A lone phenylalanine sits on a helix amid the largely polar, acidic residues of this site, which belongs to a conjugal transfer protein from an unclassified Methanosphaera (possibly one domain of it). The binder is a nanobody. All structures and binding effects described here are computed, and none has been measured.

Target sequence: MNSDIINTLFSNIDKIHTTQMGIGRIKRNLKLDLDDGDVVDYCIKRISEYDEVVLKGKNYYIHVDDMIFTVNKNSFTIITAHLK

Starting nanobody: QVQLVESGGGVVQAGGSLRLSCAASGSTSNILIRAWYRQAPGNVRRLVAAINSESGKTNYEDSVRGRFTISRDNAENTVSLQMNSLKPEDTAIYYCNVLWLNRALHRGKYSWGQGTQVTVSS

Folding the sequences together gives this model.
Amino acid sequence: MNSDIINTLFSNIDKIHTTQMGIGRIKRNLKLDLDDGDVVDYCIKRISEYDEVVLKGKNYYIHVDDMIFTVNKNSFTIITAHLK
Amino acid sequence: QVQLVESGGGVVQAGGSLRLSCAASGSTSNILIRAWYRQAPGNVRRLVAAINSESGKTNYEDSVRGRFTISRDNAENTVSLQMNSLKPEDTAIYYCNVLWLNRALHRGKYSWGQGTQVTVSS
């Protein structure tokens, strides 16, 4: 586990957020049946339970169980999430 | 809205042990992660160990794995860091930290302790 990558991500966890379009994408891709605000809360909680964090290119890829969250490394915007 | 009170820092000889403790008070029901960070002079603050409040899953910086143990007591709202086999390189200010979820804002938030000095002499 690369502690520099983890340290940077979690030092900025208060910036982790997504857009309205991101909420829709995440709900579809993860098959979530949640209100929009609950989607963001869900993502933050799941990211906090990470198994692995990889920084590649412009994004963090946060692996949690069968999910991968993609977070932009500069804005900390959750771009998308997917099931493996 | 979460206040943190740290204890247990000090000066110790290399090879020795210290136990840090941190008590949380206030709005503690949405705490997601309890953690210890450290900052050595001239360096950035870095994660040392973290524990998920609900699952108890832990994560450690590679340099402390096997030597440090993070533990939590949800009933007492405390987190501890048992530091064994201390090295001079572990000298730093250690900060208690919690990540909590503000559900009204839909944002993760941090609360930080004041920091406690750990000095490991050779």

Numbering runs sequentially along each chain and follows no antibody scheme. Target residues are always labelled as such, and all others are the nanobody's. Initially, CDR1 rests on target K45 and S48, CDR2 reaches target E49 to D51, and CDR3 spans the helices bearing target F10 and D41. Each design is built from and compared with the current lead, which at first is the starting nanobody.

## Design 1

Together, I33→R, K57→E, R103→Q and G108→F are predicted to be strongly deleterious. No reliable pose emerges, so only the old contacts offer clues. K57 and R103 form salt bridges with target D51 and D41, respectively. Removing both positive charges plausibly hurts, though no single substitution can be blamed.

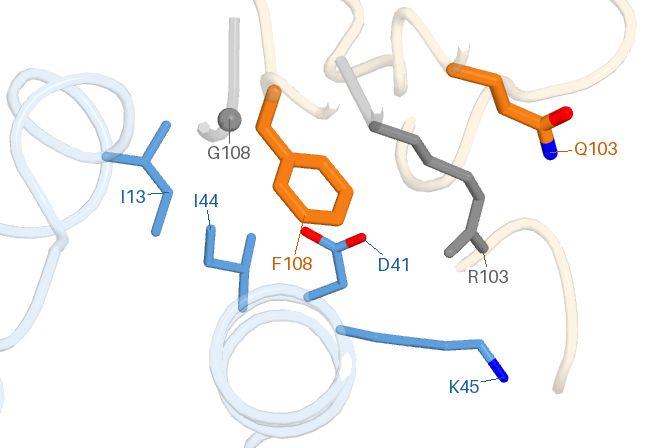
G108→F and R103→Q on the earlier pose, with old side chains gray, new ones orange, and target I13, D41, I44 and K45 blue. Throughout, dashed lines are the polar contacts of just the one model drawn; a bond that most other predictions lack is treated as absent in the text.

## Design 2

L101→K in CDR3 is predicted to be neutral. Leucine lies against target D41 and I44, whereas lysine only grazes the aspartate, and R103 loses its salt bridge. New contacts elsewhere, including I33 against target I13, may compensate. The substitution is not kept.

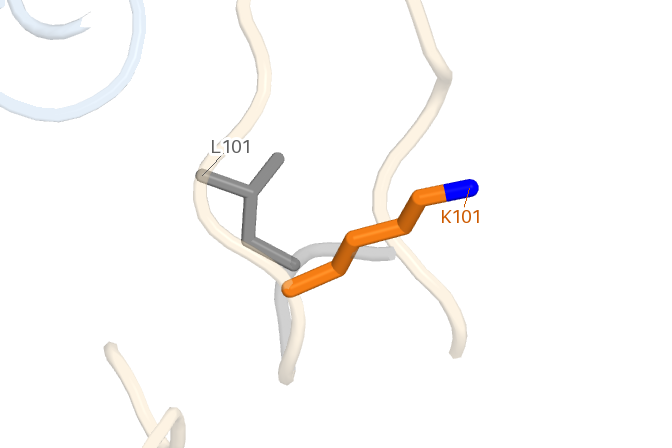
L101→K, with the old binder laid onto the new pose and no target residue near enough to draw.

## Design 3

With H106→Y in CDR3, predicted affinity decreases sharply. Histidine nestles against target G37, V40 and D41, hydrogen bonding to the glycine backbone and the aspartate. Tyrosine retains only packing against target G37, probably because its longer side chain cannot reproduce that bonding geometry.

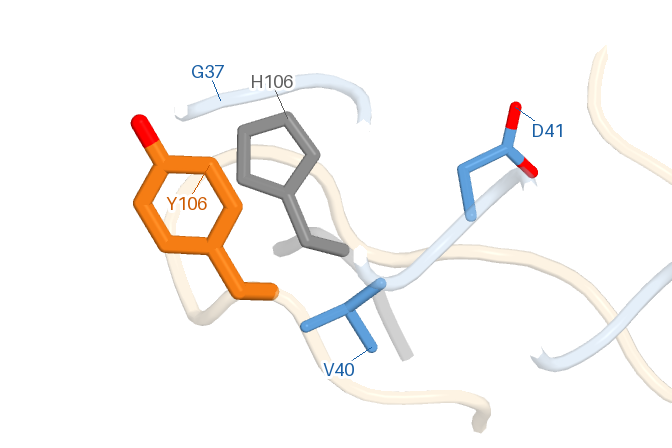
H106→Y beside target G37, V40 and D41.

## Design 4

R107→K in CDR3 is predicted to be tolerated, with no gain to carry forward. Arginine's contact with target H17 gives way to glancing contacts with target D14 and I44. The original contact therefore seems dispensable, at least while the positive charge remains.

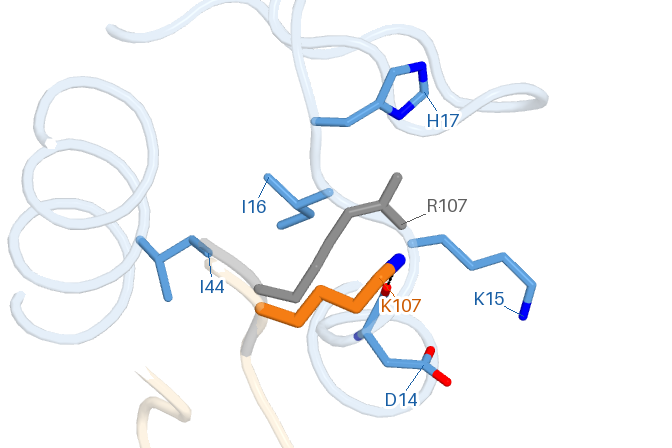
R107→K near target D14, H17 and I44.

## Design 5

G108→R in CDR3 leaves predicted affinity essentially unchanged. Glycine hardly reaches the target, while arginine lies along target V40 and I44 and forms a salt bridge with target D41. However, R103 loses its own bridge to that aspartate, suggesting an even trade. The current lead stands.

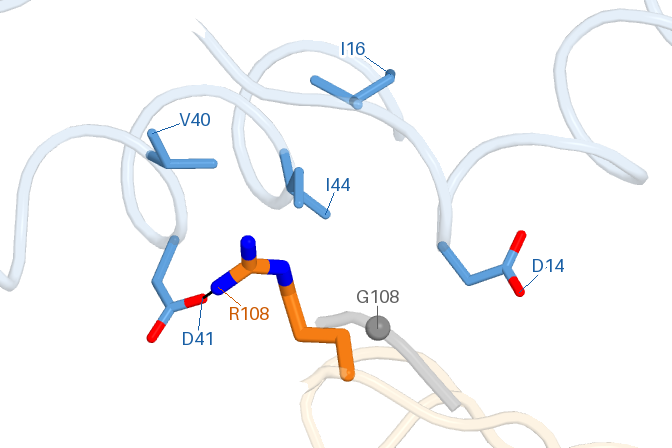
G108→R near target V40, D41 and I44, with the old binder laid onto the new pose.

## Design 6

The predicted effect of L32→M, L99→K, R107→Y and Y110→F is strongly negative. The complex cannot be modelled with confidence. In the current lead, L99 meets target I13, and a charge at this hydrophobic contact may be costly, although the substitutions are not tested separately.

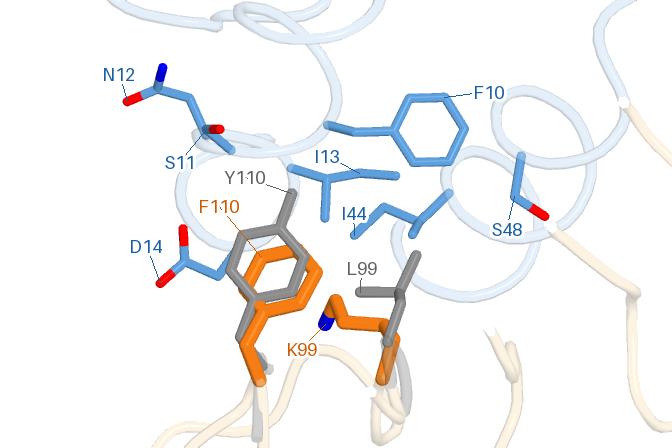
Y110→F and L99→K near target F10, S11 and I13.

## Design 7

R107→N is predicted to be damaging. Asparagine leaves target H17 and only brushes target D41 and I44. Since lysine gives up the same contact harmlessly, the likelier cause is the loss of positive charge near an acidic surface.

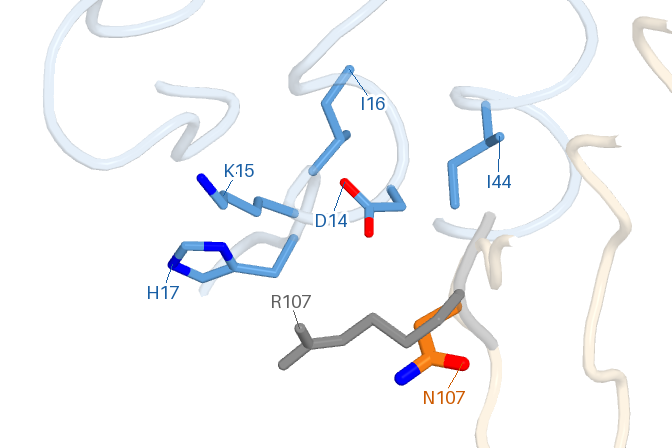
R107→N near target D14, H17 and I44.

## Design 8

Predicted affinity decreases with R103→P. The salt bridge to target D41 disappears, and proline makes no lasting contact. Designs 2 and 5 lose this bridge without penalty, so proline may also distort CDR3, or may simply lack their compensating contacts.

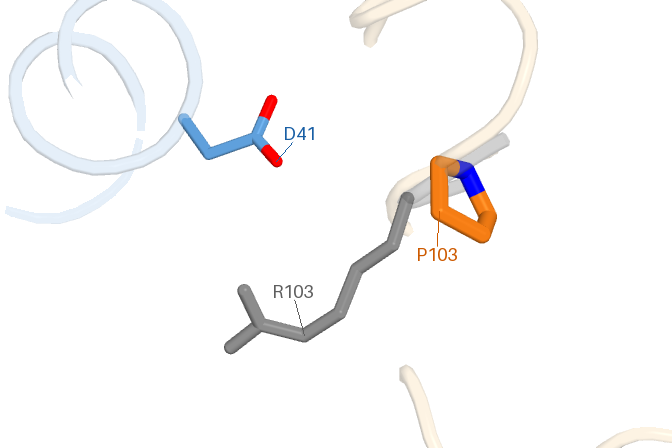
R103→P beside target D41.

## Design 9

L32→Y in CDR1 is predicted to be severely damaging. Both side chains rest on target K45, so the local contact does not explain the result. Elsewhere, R103 loses its bridge to target D41 and R107 leaves target H17, hinting that the larger ring disturbs CDR3.

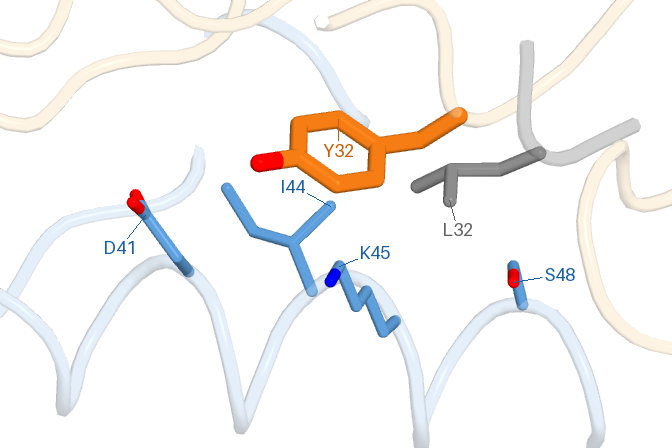
L32→Y among target D41, I44, K45 and S48.

## Design 10

L32→I is predicted to be beneficial, and this design becomes the current lead. Where leucine presses on target K45, isoleucine only skims target I44, K45 and S48, while A50 gains contact with target F10. Branching nearer the backbone may seat the loop better, but the contacts offer no firm explanation.

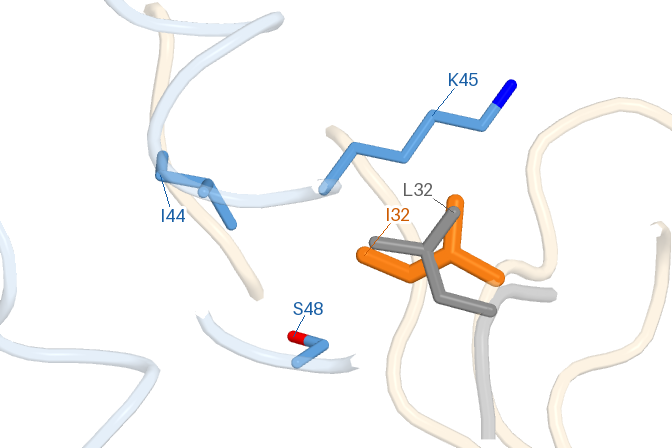
L32→I beside target I44, K45 and S48.

## Design 11

Combining L101→M, R107→K, G108→Y and Y110→K has a negative predicted effect. Y108 gains a hydrogen bond to target D41, but M101 loses most of leucine's packing. K110 bonds to the backbone of target S11 in place of target F10 and I13, and hydrogen bonds from CDR2 to target Y50 vanish. The losses apparently outweigh the gains.

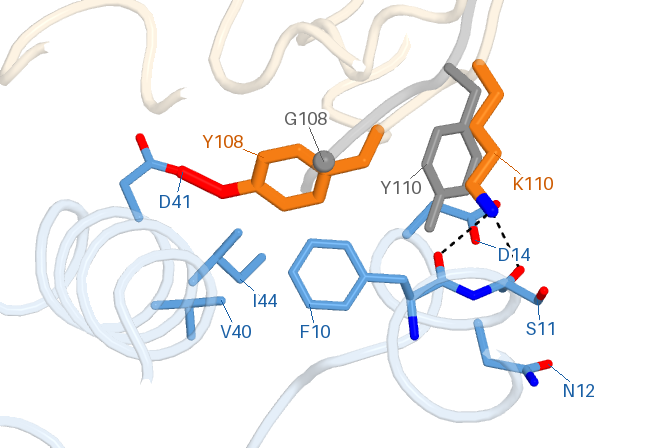
Y110→K and G108→Y near target F10, S11, D14 and D41.

## Design 12

I32→P, I33→Y, N59→E and L99→Y are jointly predicted to be highly deleterious. Without a dependable pose, the cause stays uncertain. The set alters hydrophobic contacts with target F10 and I13 and replaces the asparagine that hydrogen bonds to target Y50.

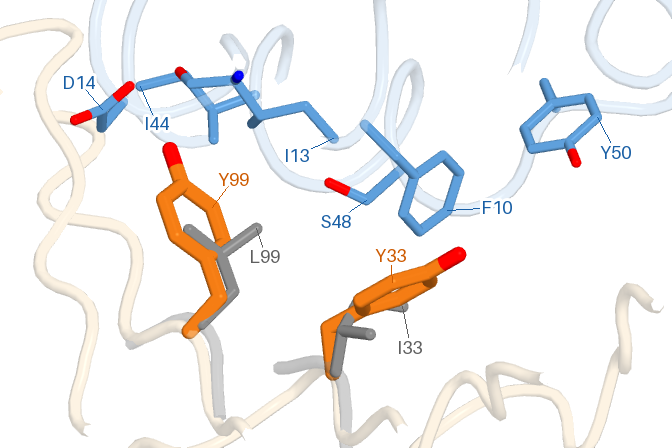
L99→Y and I33→Y on the earlier pose, near target F10, I13 and S48.

## Design 13

For H106→P, the predicted effect is strongly negative. The hydrogen bonds to target G37 and D41 are gone, leaving a faint contact with target D14. Proline has no hydrogen bond donor and restricts the backbone, and either property could matter.

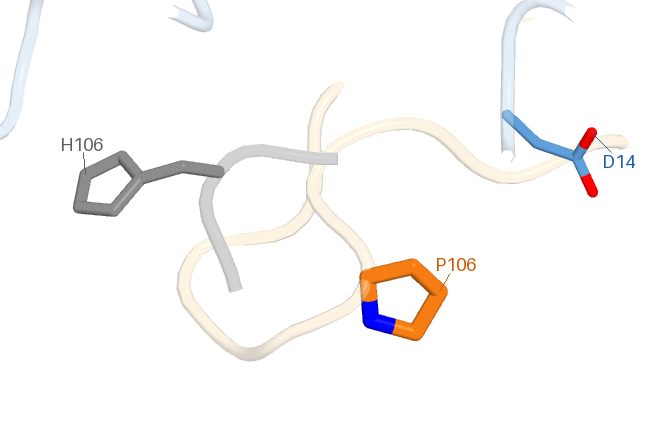
H106→P near target D14, with the old binder laid onto the new pose.

## Design 14

Predicted affinity decreases steeply with W100→Y, H106→R, R107→K and Y110→E. R106 reaches target Q20 and I23, abandoning histidine's partners, and E110 brings a negative charge close to target D14. Both are plausible liabilities. K107 leaves target H17, and position 100 has no stable contact before or after.

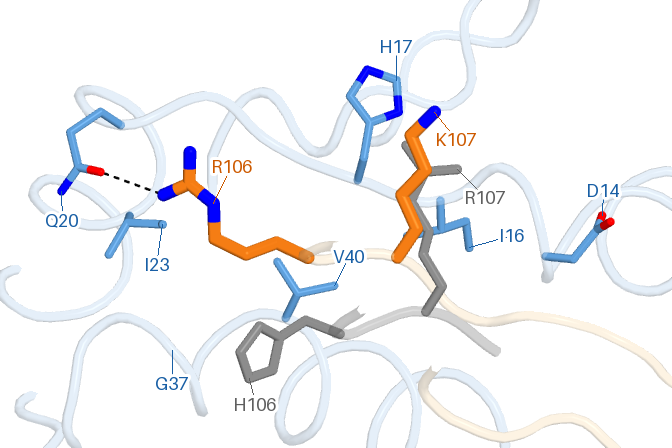
H106→R and R107→K near target H17, Q20, I23 and G37.

## Design 15

L99→I, A104→E, H106→R and R107→K together are predicted to be deleterious. I99 preserves the contact with target I13, E104 makes no steady contact, and K107 merely grazes target D14. R106 stays near target G37 without histidine's hydrogen bonds, making it a likely but unproven cause.

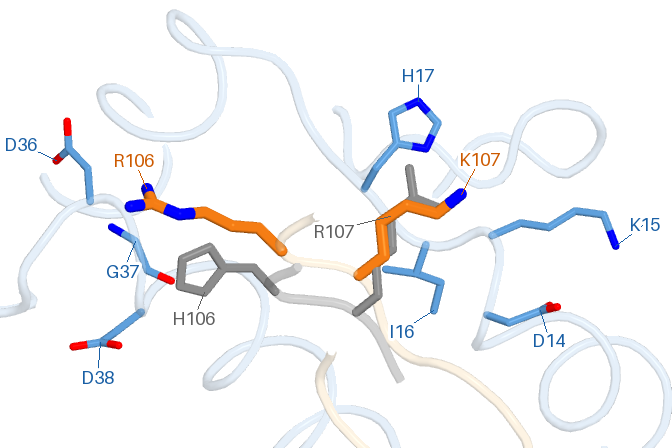
H106→R and R107→K near target D14, H17, D36 and G37.

## Design 16

The set I32→Q, I33→T, L99→F and R103→L is predicted to be very damaging. No trustworthy pose is available. CDR1 becomes more polar, the side chain facing target I13 grows, and the charge paired with target D41 is removed, but these effects cannot be separated.

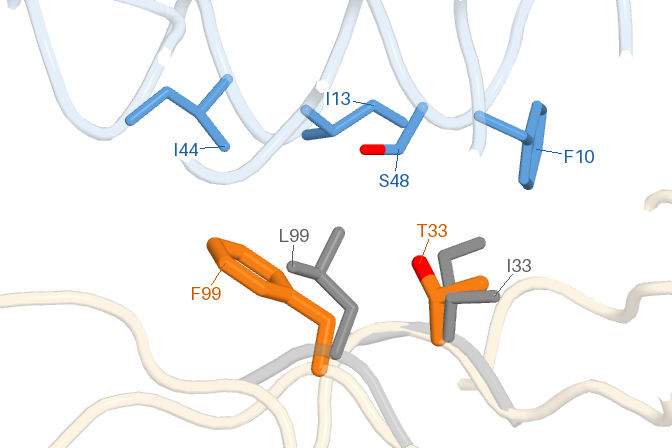
L99→F and I33→T on the earlier pose, near target F10, I13, I44 and S48.

## Design 17

I33→F in CDR1 is predicted to be advantageous and joins I32 in the current lead. Isoleucine contacts target F10 and S48, whereas phenylalanine spans target F10 and I13, probably covering this hydrophobic patch more fully. Framework Y37 also gains a hydrogen bond to target S11.

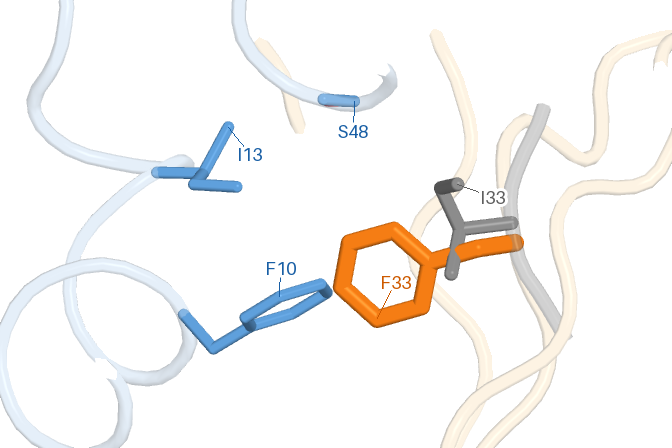
I33→F beside target F10, I13 and S48.

## Design 18

With N52→R, R107→K, K109→G and Y110→N, predicted affinity increases, and all four are carried forward. In CDR2, R52 keeps the contact with target E49 and adds a hydrogen bond to the backbone of target S48. K107 lets go of target D14 and H17, and G109, like the lysine before it, makes only slight contact. Of tyrosine's backbone hydrogen bonds, N110 retains the one to target F10.

The pose also shifts: F33 moves from target I13 to target Y50, and framework Y37 and R45 engage target N7. The gain may come from this reseating, and it cannot be assigned to any one substitution.

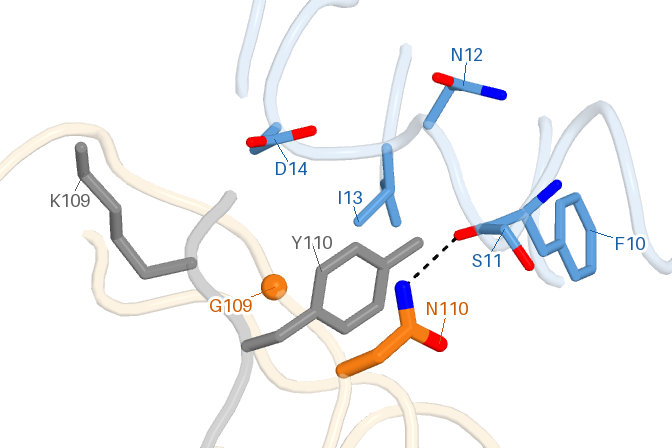
Y110→N and K109→G along target F10 to D14.

## Design 19

On this current lead, H106→P is predicted to be strongly deleterious. Histidine still hydrogen bonds to target G37 and D41 in the shifted pose, while proline finds no steady partner. The agreement with design 13 suggests that histidine matters in both poses.

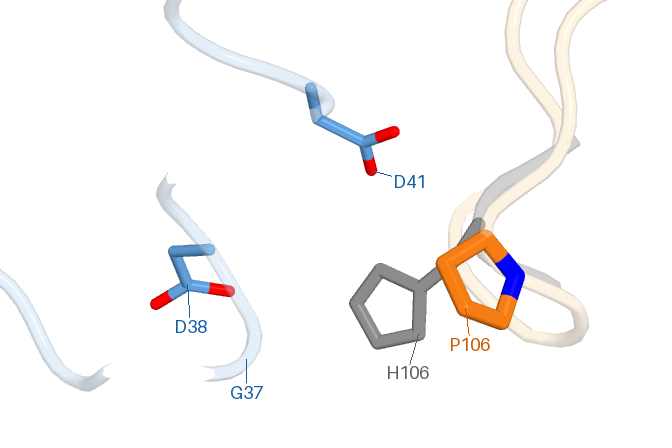
H106→P beside target G37, D38 and D41.

## The final design

Design 18 is the best overall, with a confidently modelled interface and predicted affinity far above that of the start. It carries L32→I, I33→F, N52→R, R107→K, K109→G and Y110→N.

Final sequence: QVQLVESGGGVVQAGGSLRLSCAASGSTSNIIFRAWYRQAPGNVRRLVAAIRSESGKTNYEDSVRGRFTISRDNAENTVSLQMNSLKPEDTAIYYCNVLWLNRALHKGGNSWGQGTQVTVSS

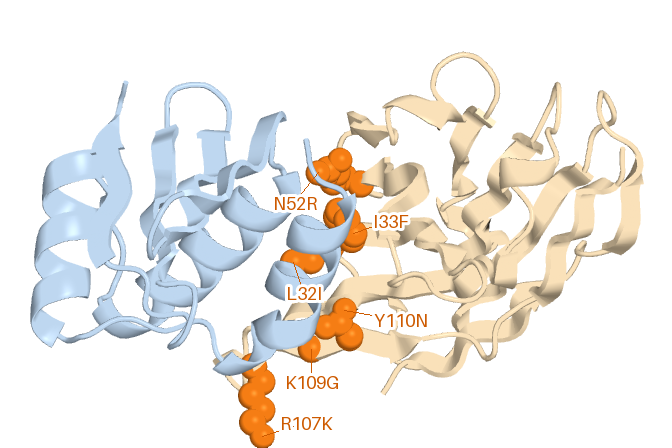
The final complex, with the target pale blue, the binder pale orange, and side chains that differ from the start as orange spheres.

## What this target wants

The predictions favor histidine at 106, hydrogen bonded to target D41 and the backbone of target G37. They also favor hydrophobic cover for target F10 and I13, supplied by F33 and L99, and isoleucine at 32 beside target K45. Single substitutions support the choices at 32, 33 and 106, whereas L99 is only ever changed along with other residues.

Around these, the favored design places basic R52 and K57 along the acidic stretch from target E49 to D51, N59 against target Y50, and N110 at the backbone of target F10. Framework residues meet the target's first helix. The individual worth of these contacts is untested.

The predictions argue against replacing H106, and against tyrosine at 32, proline at 103 and asparagine at 107, where either arginine or lysine serves. More tentatively, they disfavor charged or aromatic residues at 99 and acidic side chains facing target D14 or D51.